Client: The site on UPF0102 protein NCTC11190_00252, from Rikenellaceae, combines a helix bearing small and aromatic side chains, a strand with backbone groups free to hydrogen bond, and several arginines. How does a nanobody satisfy such mixed chemistry?

The target sequence is: MTGRIDIGMQGEELAAAYLSAWGWSIAARRWRDGTPHGLKTDIDIVALSPDGVYHFVEVKTRTAAPGPDRRPEAAVTPAKAQRMIRAAERYMAAGKLDGEIAIDLIAVVLDGGSETPVIRYYADVAR

The starting nanobody, numbered sequentially and not by an antibody scheme, is: QVQLVETGGGLVQPGGSLRLSCTASGFTYSIYQSNWVRQAPGKGLEWLSSISSASGSELYADSVKGRFTISRDNAKNTLYLQMNSLQPDDTAVYFCAKIGPVSPNLMEMYWGQGTQVTVSS

Here is the predicted structure of the unmutated complex.
């Protein structure tokens, strides 16, 4: 038994564990709008921080070591950000929820020399 | 480079106790959060407990409240998990993890390799 985190585990589980470690609650995983417009996930993780902010979190898993020109936060394009904002608005409306929202990114990254992943949390990447 | 190394796992009978240790090297943040997380066979990751470097505030998952105690020794740069009243369902690989700020909008979480805890008669 290796005792290391198996990289074959979904990055979403690592991201959820990360958020839970801060005392955040996981409100939803792989959330989809309930209307009949598709079967694809709109939001990877919806989490609620202790101060009442709803965080809509995109999770990306990467295996390459970061170089000076590699920027995981650059993977959130304006089109993707707009889709995430619209999905967040649908979530809030469906639940009749009020309050601030944030669009975040969690990158699960293998360091090239490490047997364990590094989790990078990027706050507020849609603004 | 950051390294986290867990020790103290092993085989224990139901009702027994173990103390896990996690020693950090290369981790230079003064404000950070330390955590214990486990993975039972065939299951996902389960967060267990956290302690804040600044306030010393402790958080516990409901599944371990009253049985597990997180603590630290800053002089030894070591995090502990005291586990009492162990049951077979506590069998898992136990990981420590530390989260520190890289910049105002970026936090990084580092993980150890894990230590196996087996509870069986």
């Amino acid at each position: 038994m290796t005792g290391r985190i198996d990289i074959g585990m979904q990055g979403e589980e690592l991201a959820a564990a990360y958020l839970s470690a801060w005392g955040w609650s996981i409100a939803a995983r792989r959330w989809r709008d309930g209307t009949p417009h598709g079967l694809k996930t709109d939001i990877d993780i919806v989490a609620l921080s202790p101060d009442g902010v709803y965080h809509f979190v995109e999770v990306k898993t990467r295996t390459a070591a970061p170089g000076p020109d590699r920027r995981p936060e650059a993977a959130v394009t304006p089109a993707k950000a707009q889709r995430m904002i619209r999905a967040a608005e649908r979530y809030m409306a469906a639940g009749k929820l009020d309050g601030e929202i944030a669009i975040d990114l969690i990158a699960v990254v293998l360091d090239g020399g490490s047997e364990t992943p590094v989790i990078r949390y990027y706050a507020d990447v849609a603004r | 480079q950051v390294q986290l190394v867990e020790t103290g796992g092993g085989l224990v009978q139901p009702g027994g106790s173990l103390r896990l240790s996690c020693t950090a090297s290369g981790f230079t943040y003064s404000i950070y959060q330390s955590n214990w997380v486990r993975q039972a066979p065939g299951k996902g990751l389960e967060w267990l407990s956290s302690i804040s470097s600044a306030s010393g505030s402790e958080l516990y998952a409901d599944s371990v409240k009253g049985r597990f105690t997180i603590s630290r020794d800053n002089a030894k740069n070591t995090l502990y998990l005291q586990m009492n009243s162990l049951q077979p369902d506590d069998t898992a690989v136990y990981f420590c993890a530390k989260i520190g700020p890289v910049s105002p909008n970026l936090m990084e979480m580092y993980w150890g390799q894990g230590t196996q805890v087996t509870v069986s008669s």

Consultant: Its framework, CDR1 and CDR2 meet the helix, while CDR3 pairs with the strand. All structures and outcomes here come from computed models of the complex, not from measurement. Each variant is compared with the parent sequence, meaning the best design so far.

Client: What happens with threonine in place of Gly100, in CDR3?

Consultant: Predicted affinity increases greatly, and this variant becomes the parent sequence. Neither residue touches the target steadily, and binder Met107 loses its contact with target Trp22, so the contacts do not explain the gain. Threonine may restrain a loop that glycine leaves flexible.

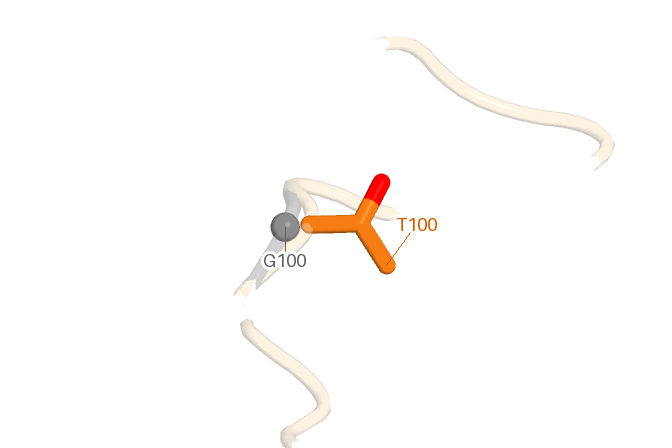
Threonine in place of Gly100, with no target residue near enough to draw; close-ups show old side chains in gray, new ones in orange and target residues in blue. The close-ups each come from a single predicted structure, whose polar contacts are dashed; the text follows the consensus of the predictions, so the two can differ.

Client: And leucine in place of Ser50, in CDR2?

Consultant: Predicted affinity decreases, so serine stays. It hydrogen bonds to the backbone of target Ala21, whereas leucine can only rest against that residue. The nonpolar contact apparently does not repay the lost bond.

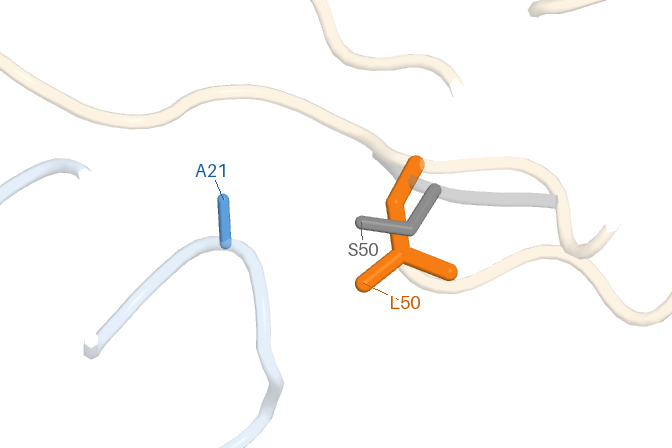
Leucine in place of Ser50, beside target Ala21.

Client: What about glutamate in place of Leu106, in CDR3?

Consultant: There is a large decrease in predicted affinity. Leucine lies against target Arg71, Arg120 and Tyr122. An acid might seem suited to arginines, but their hydrocarbon stems also offer nonpolar surface, which leucine probably uses. The model cannot place glutamate reliably, so its contacts are unknown.

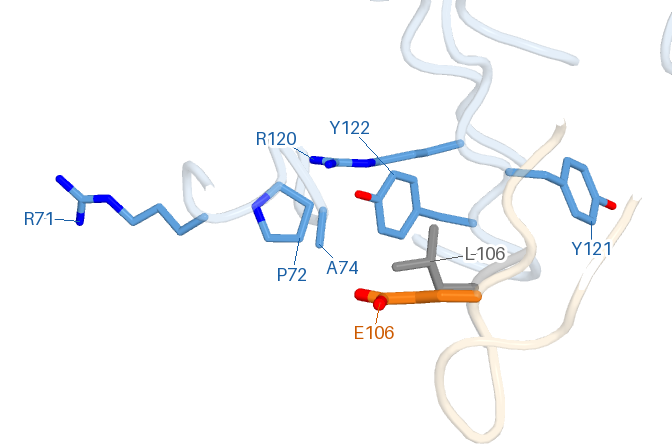
Glutamate in place of Leu106, with target Arg71, Arg120 and Tyr122.

Client: And glycine in place of Leu106?

Consultant: Predicted affinity again decreases sharply, and leucine is kept. Glycine gives up all three contacts and only grazes target Tyr121. Since removing the side chain is costly too, the position seems to need nonpolar bulk.

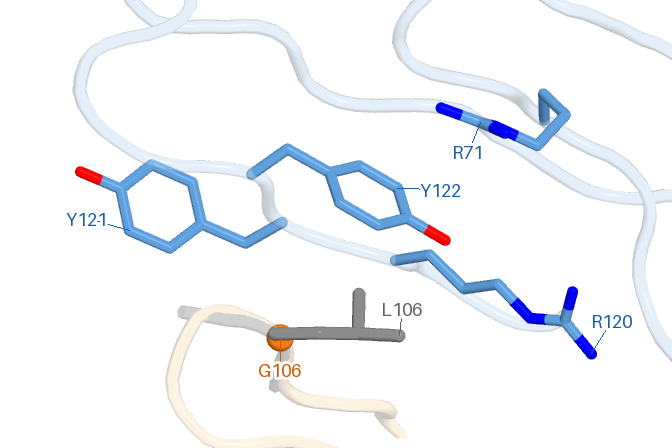
Glycine in place of Leu106, with target Arg71, Arg120, Tyr121 and Tyr122.

Client: How does tryptophan in place of Met109 fare, further along CDR3?

Consultant: It decreases predicted affinity. Methionine sits against target Tyr18 and Ile119, with a backbone hydrogen bond to the latter. Tryptophan keeps these and adds target Ala17 and Ala21, but binder Gln33 loses contact with target Trp22. The large ring may crowd the space between helix and strand.

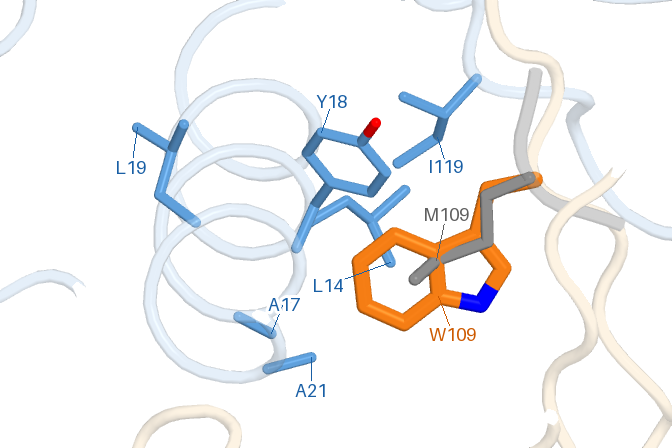
Tryptophan in place of Met109, with target Ala17, Tyr18, Ala21 and Ile119.

Client: And tyrosine in place of Met109?

Consultant: Predicted affinity decreases here too, so methionine remains. Tyrosine preserves the local contacts, yet binder Gln33, Val93 and Phe95 lose their packing against target Trp22, Gly3 and Ile5, respectively. A rigid ring may shift the nanobody where a flexible chain can adapt.

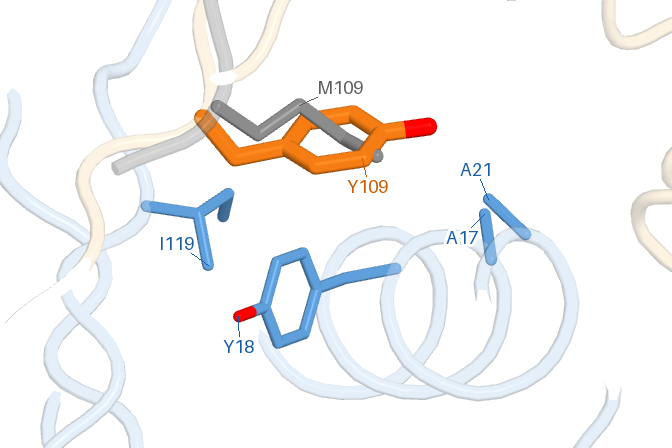
Tyrosine in place of Met109, with target Tyr18 and Ile119.

Client: What does tyrosine in place of Leu59 do, in CDR2?

Consultant: Predicted affinity is essentially unchanged, and the parent sequence stands. Leucine only brushes target Trp22 and Gly23, and tyrosine makes no lasting contact, which suggests a peripheral position.

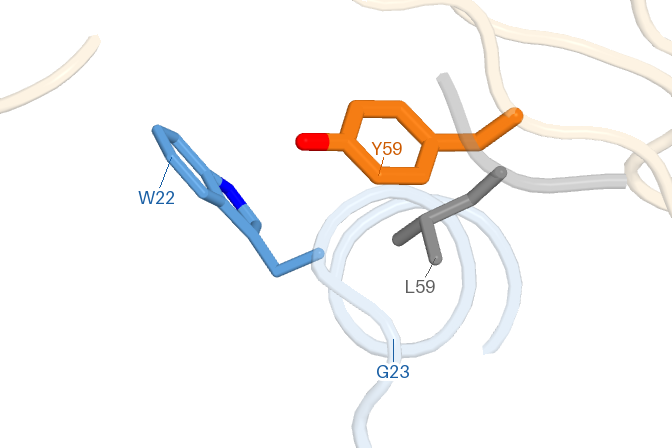
Tyrosine in place of Leu59, with target Trp22 and Gly23.

Client: And leucine in place of Gln33, in CDR1?

Consultant: Predicted affinity increases, and the mutation is carried forward. Leucine gives up glutamine's hydrogen bond to the backbone of target Ala21 but still meets target Trp22, while binder Met107 gains contact with target Tyr18. A shorter side chain may settle more easily against the helix.

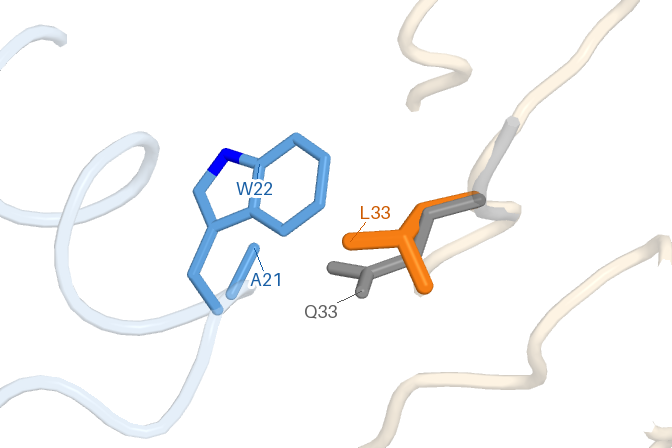
Leucine in place of Gln33, with target Ala21 and Trp22.

Client: What about glutamine in place of Glu108, in CDR3?

Consultant: That decreases predicted affinity, so glutamate stays. Both touch target Val118, but neutral glutamine loses the salt bridge and packing with target Arg120. The backbone hydrogen bond between binder Asn105 and target Ala123 also goes. As the two side chains are similar in size, charge is the likely cause.

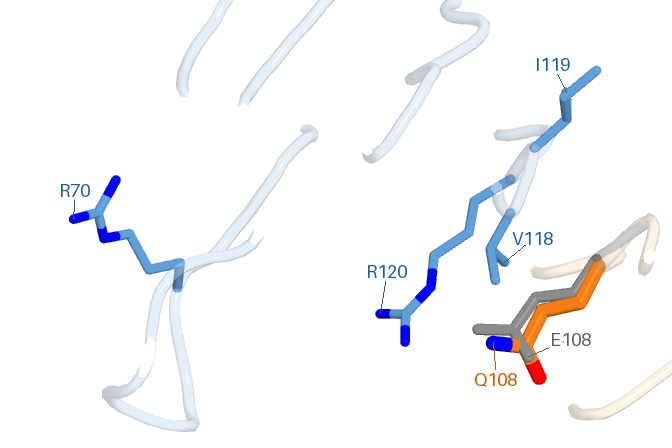
Glutamine in place of Glu108, with target Arg70, Val118 and Arg120.

Client: How does leucine in place of Ser50 behave now that the parent sequence has Leu33?

Consultant: Predicted affinity decreases steeply, and serine is retained. The hydrogen bond to the backbone of target Ala21 is lost, and leucine hardly touches that residue. Both trials of this mutation point to a need for a small hydrogen bond donor.

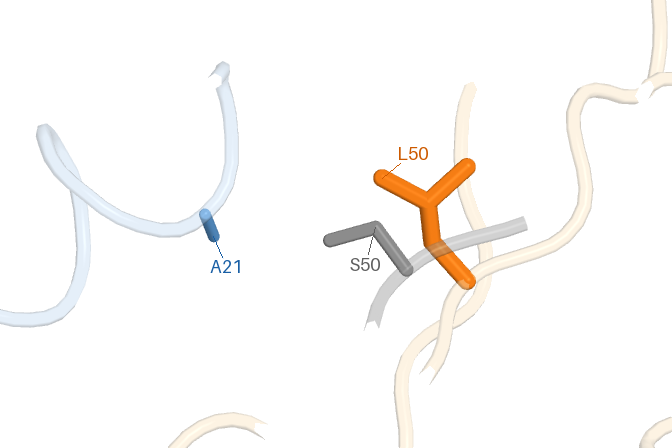
Leucine in place of Ser50, beside target Ala21.

Client: And serine in place of Tyr110, in CDR3?

Consultant: A large decrease in predicted affinity follows, so tyrosine stays. Its ring lies against target Val118, while serine holds no stable contact. The bond between binder Asn105 and target Ala123 is lost, as is the packing of binder Tyr32 and Met107 against target Trp22 and Tyr121. The ring may help seat the whole loop.

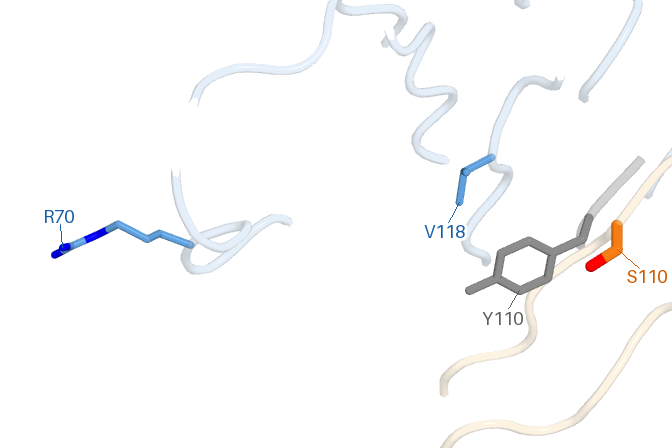
Serine in place of Tyr110, with target Arg70 and Val118.

Client: What happens with isoleucine in place of Tyr32, in CDR1?

Consultant: Predicted affinity increases, making this the new parent sequence. Both residues touch target Trp22, and binder Tyr110 gains a hydrogen bond to target Arg70. The more compact side chain may fit the tryptophan better, though its own contacts do not show why.

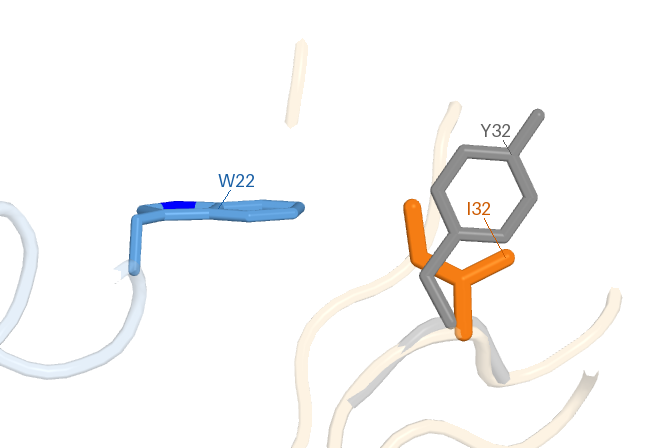
Isoleucine in place of Tyr32, beside target Trp22.

Client: And tryptophan in place of Met109 on this parent sequence?

Consultant: Predicted affinity decreases greatly, and methionine is kept. Tryptophan retains methionine's contacts and adds target Ala17, and binder Glu108 gains a salt bridge to target Arg71. However, binder Leu45 loses its hydrogen bond to target Glu13, and binder Val102 and Met107 part from target Arg70 and Tyr18. Bulk here again seems to disturb the surrounding fit.

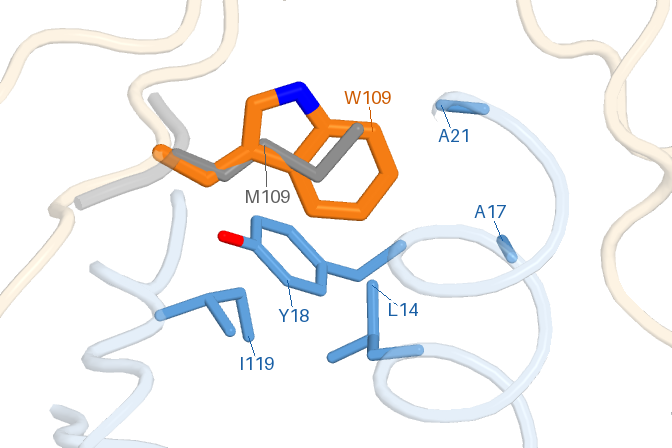
Tryptophan in place of Met109, with target Ala17, Tyr18 and Ile119.

Client: What about asparagine in place of Ile99, in CDR3?

Consultant: The mutation decreases predicted affinity and is dropped. Isoleucine touches both Tyr18 and Trp22 of the target, while asparagine keeps only Trp22. Binder Val102 and Trp111 also lose target Arg70 and Ile5. A polar amide is probably a poorer partner for these two aromatic residues than a branched hydrocarbon.

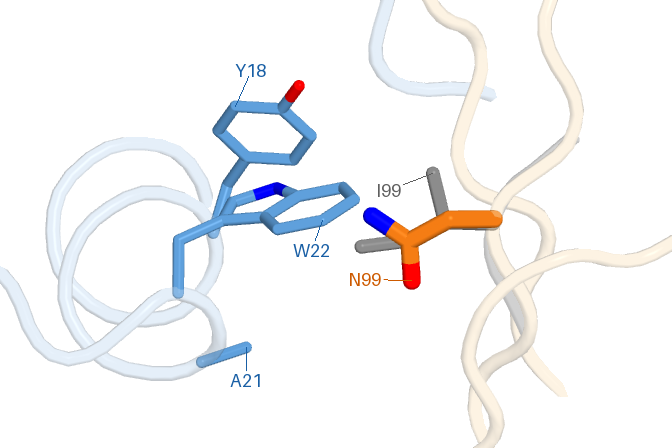
Asparagine in place of Ile99, with target Tyr18, Ala21 and Trp22.

Client: And leucine in place of Tyr110?

Consultant: Predicted affinity decreases by a wide margin, so tyrosine remains. In this parent sequence it both touches target Val118 and hydrogen bonds to target Arg70, and leucine does neither. That arginine also loses its salt bridge with binder Glu108 and its contact with binder Val102. Nonpolar character alone appears insufficient without tyrosine's reach and hydroxyl.

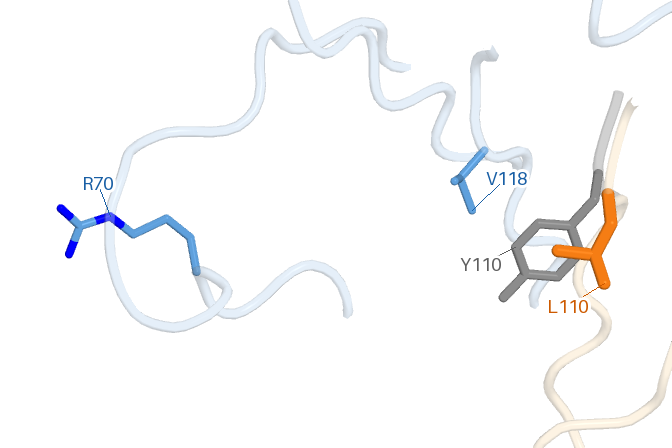
Leucine in place of Tyr110, with target Arg70 and Val118.

Client: What does asparagine in place of Leu33 do?

Consultant: Predicted affinity stays about level, and leucine is kept. Leucine now rests against target Ala21 and Trp22. Asparagine keeps the Trp22 contact and hydrogen bonds to the Ala21 backbone, while binder Tyr110 loses its bond to target Arg70. Both side chains are shorter than glutamine, so length may matter more than polarity.

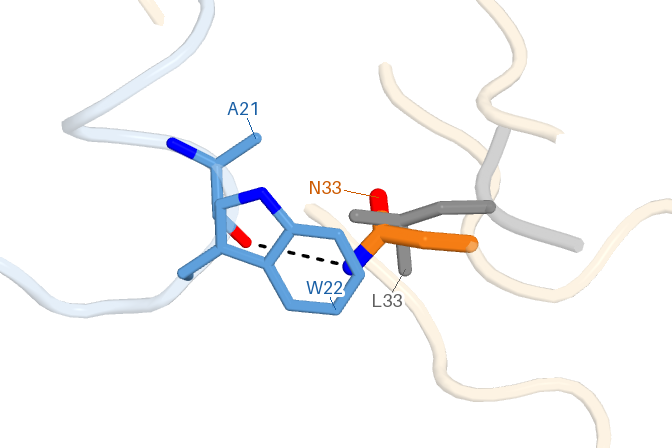
Asparagine in place of Leu33, with target Ala21 and Trp22.

Client: Which design ranks highest overall?

Consultant: The one with isoleucine in place of Tyr32, leucine in place of Gln33 and threonine in place of Gly100. Its predicted affinity is far above that of the start, and its interface is modelled with confidence.

Its sequence is: QVQLVETGGGLVQPGGSLRLSCTASGFTYSIILSNWVRQAPGKGLEWLSSISSASGSELYADSVKGRFTISRDNAKNTLYLQMNSLQPDDTAVYFCAKITPVSPNLMEMYWGQGTQVTVSS

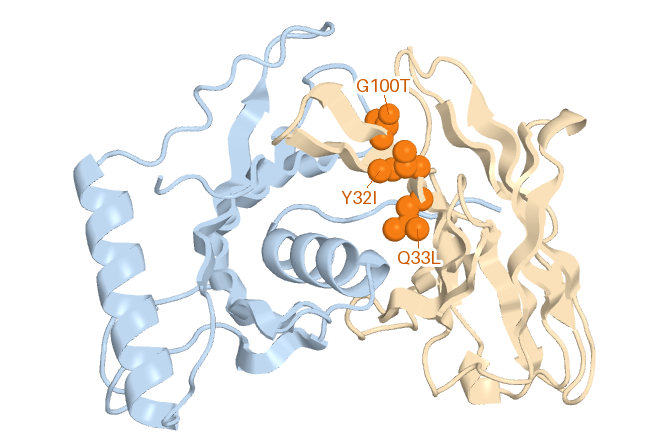
The whole final complex, with the target in pale blue, the binder in pale orange and the side chains that differ from the start as orange spheres.

Client: So what does this target want from a binder?

Consultant: The predictions favor a CDR3 whose Asn105, Met107 and Met109 pair by backbone with target Ala123, Tyr121 and Ile119. Along that stretch, they favor nonpolar bulk at binder position 106, a negative charge at 108 for target Arg70 and Arg120, flexible methionine at 109, and tyrosine at 110 for target Val118 and Arg70.

Against the helix, they favor isoleucine at binder positions 32 and 99 beside target Trp22, a compact leucine or asparagine at 33, and serine at 50 to bond with the backbone of target Ala21. Threonine is preferred to glycine at 100, despite making no steady contact.

They argue against aromatic rings at 109, leucine at 50, glycine or glutamate at 106, a neutral amide at 99 or 108, and shorter side chains at 110.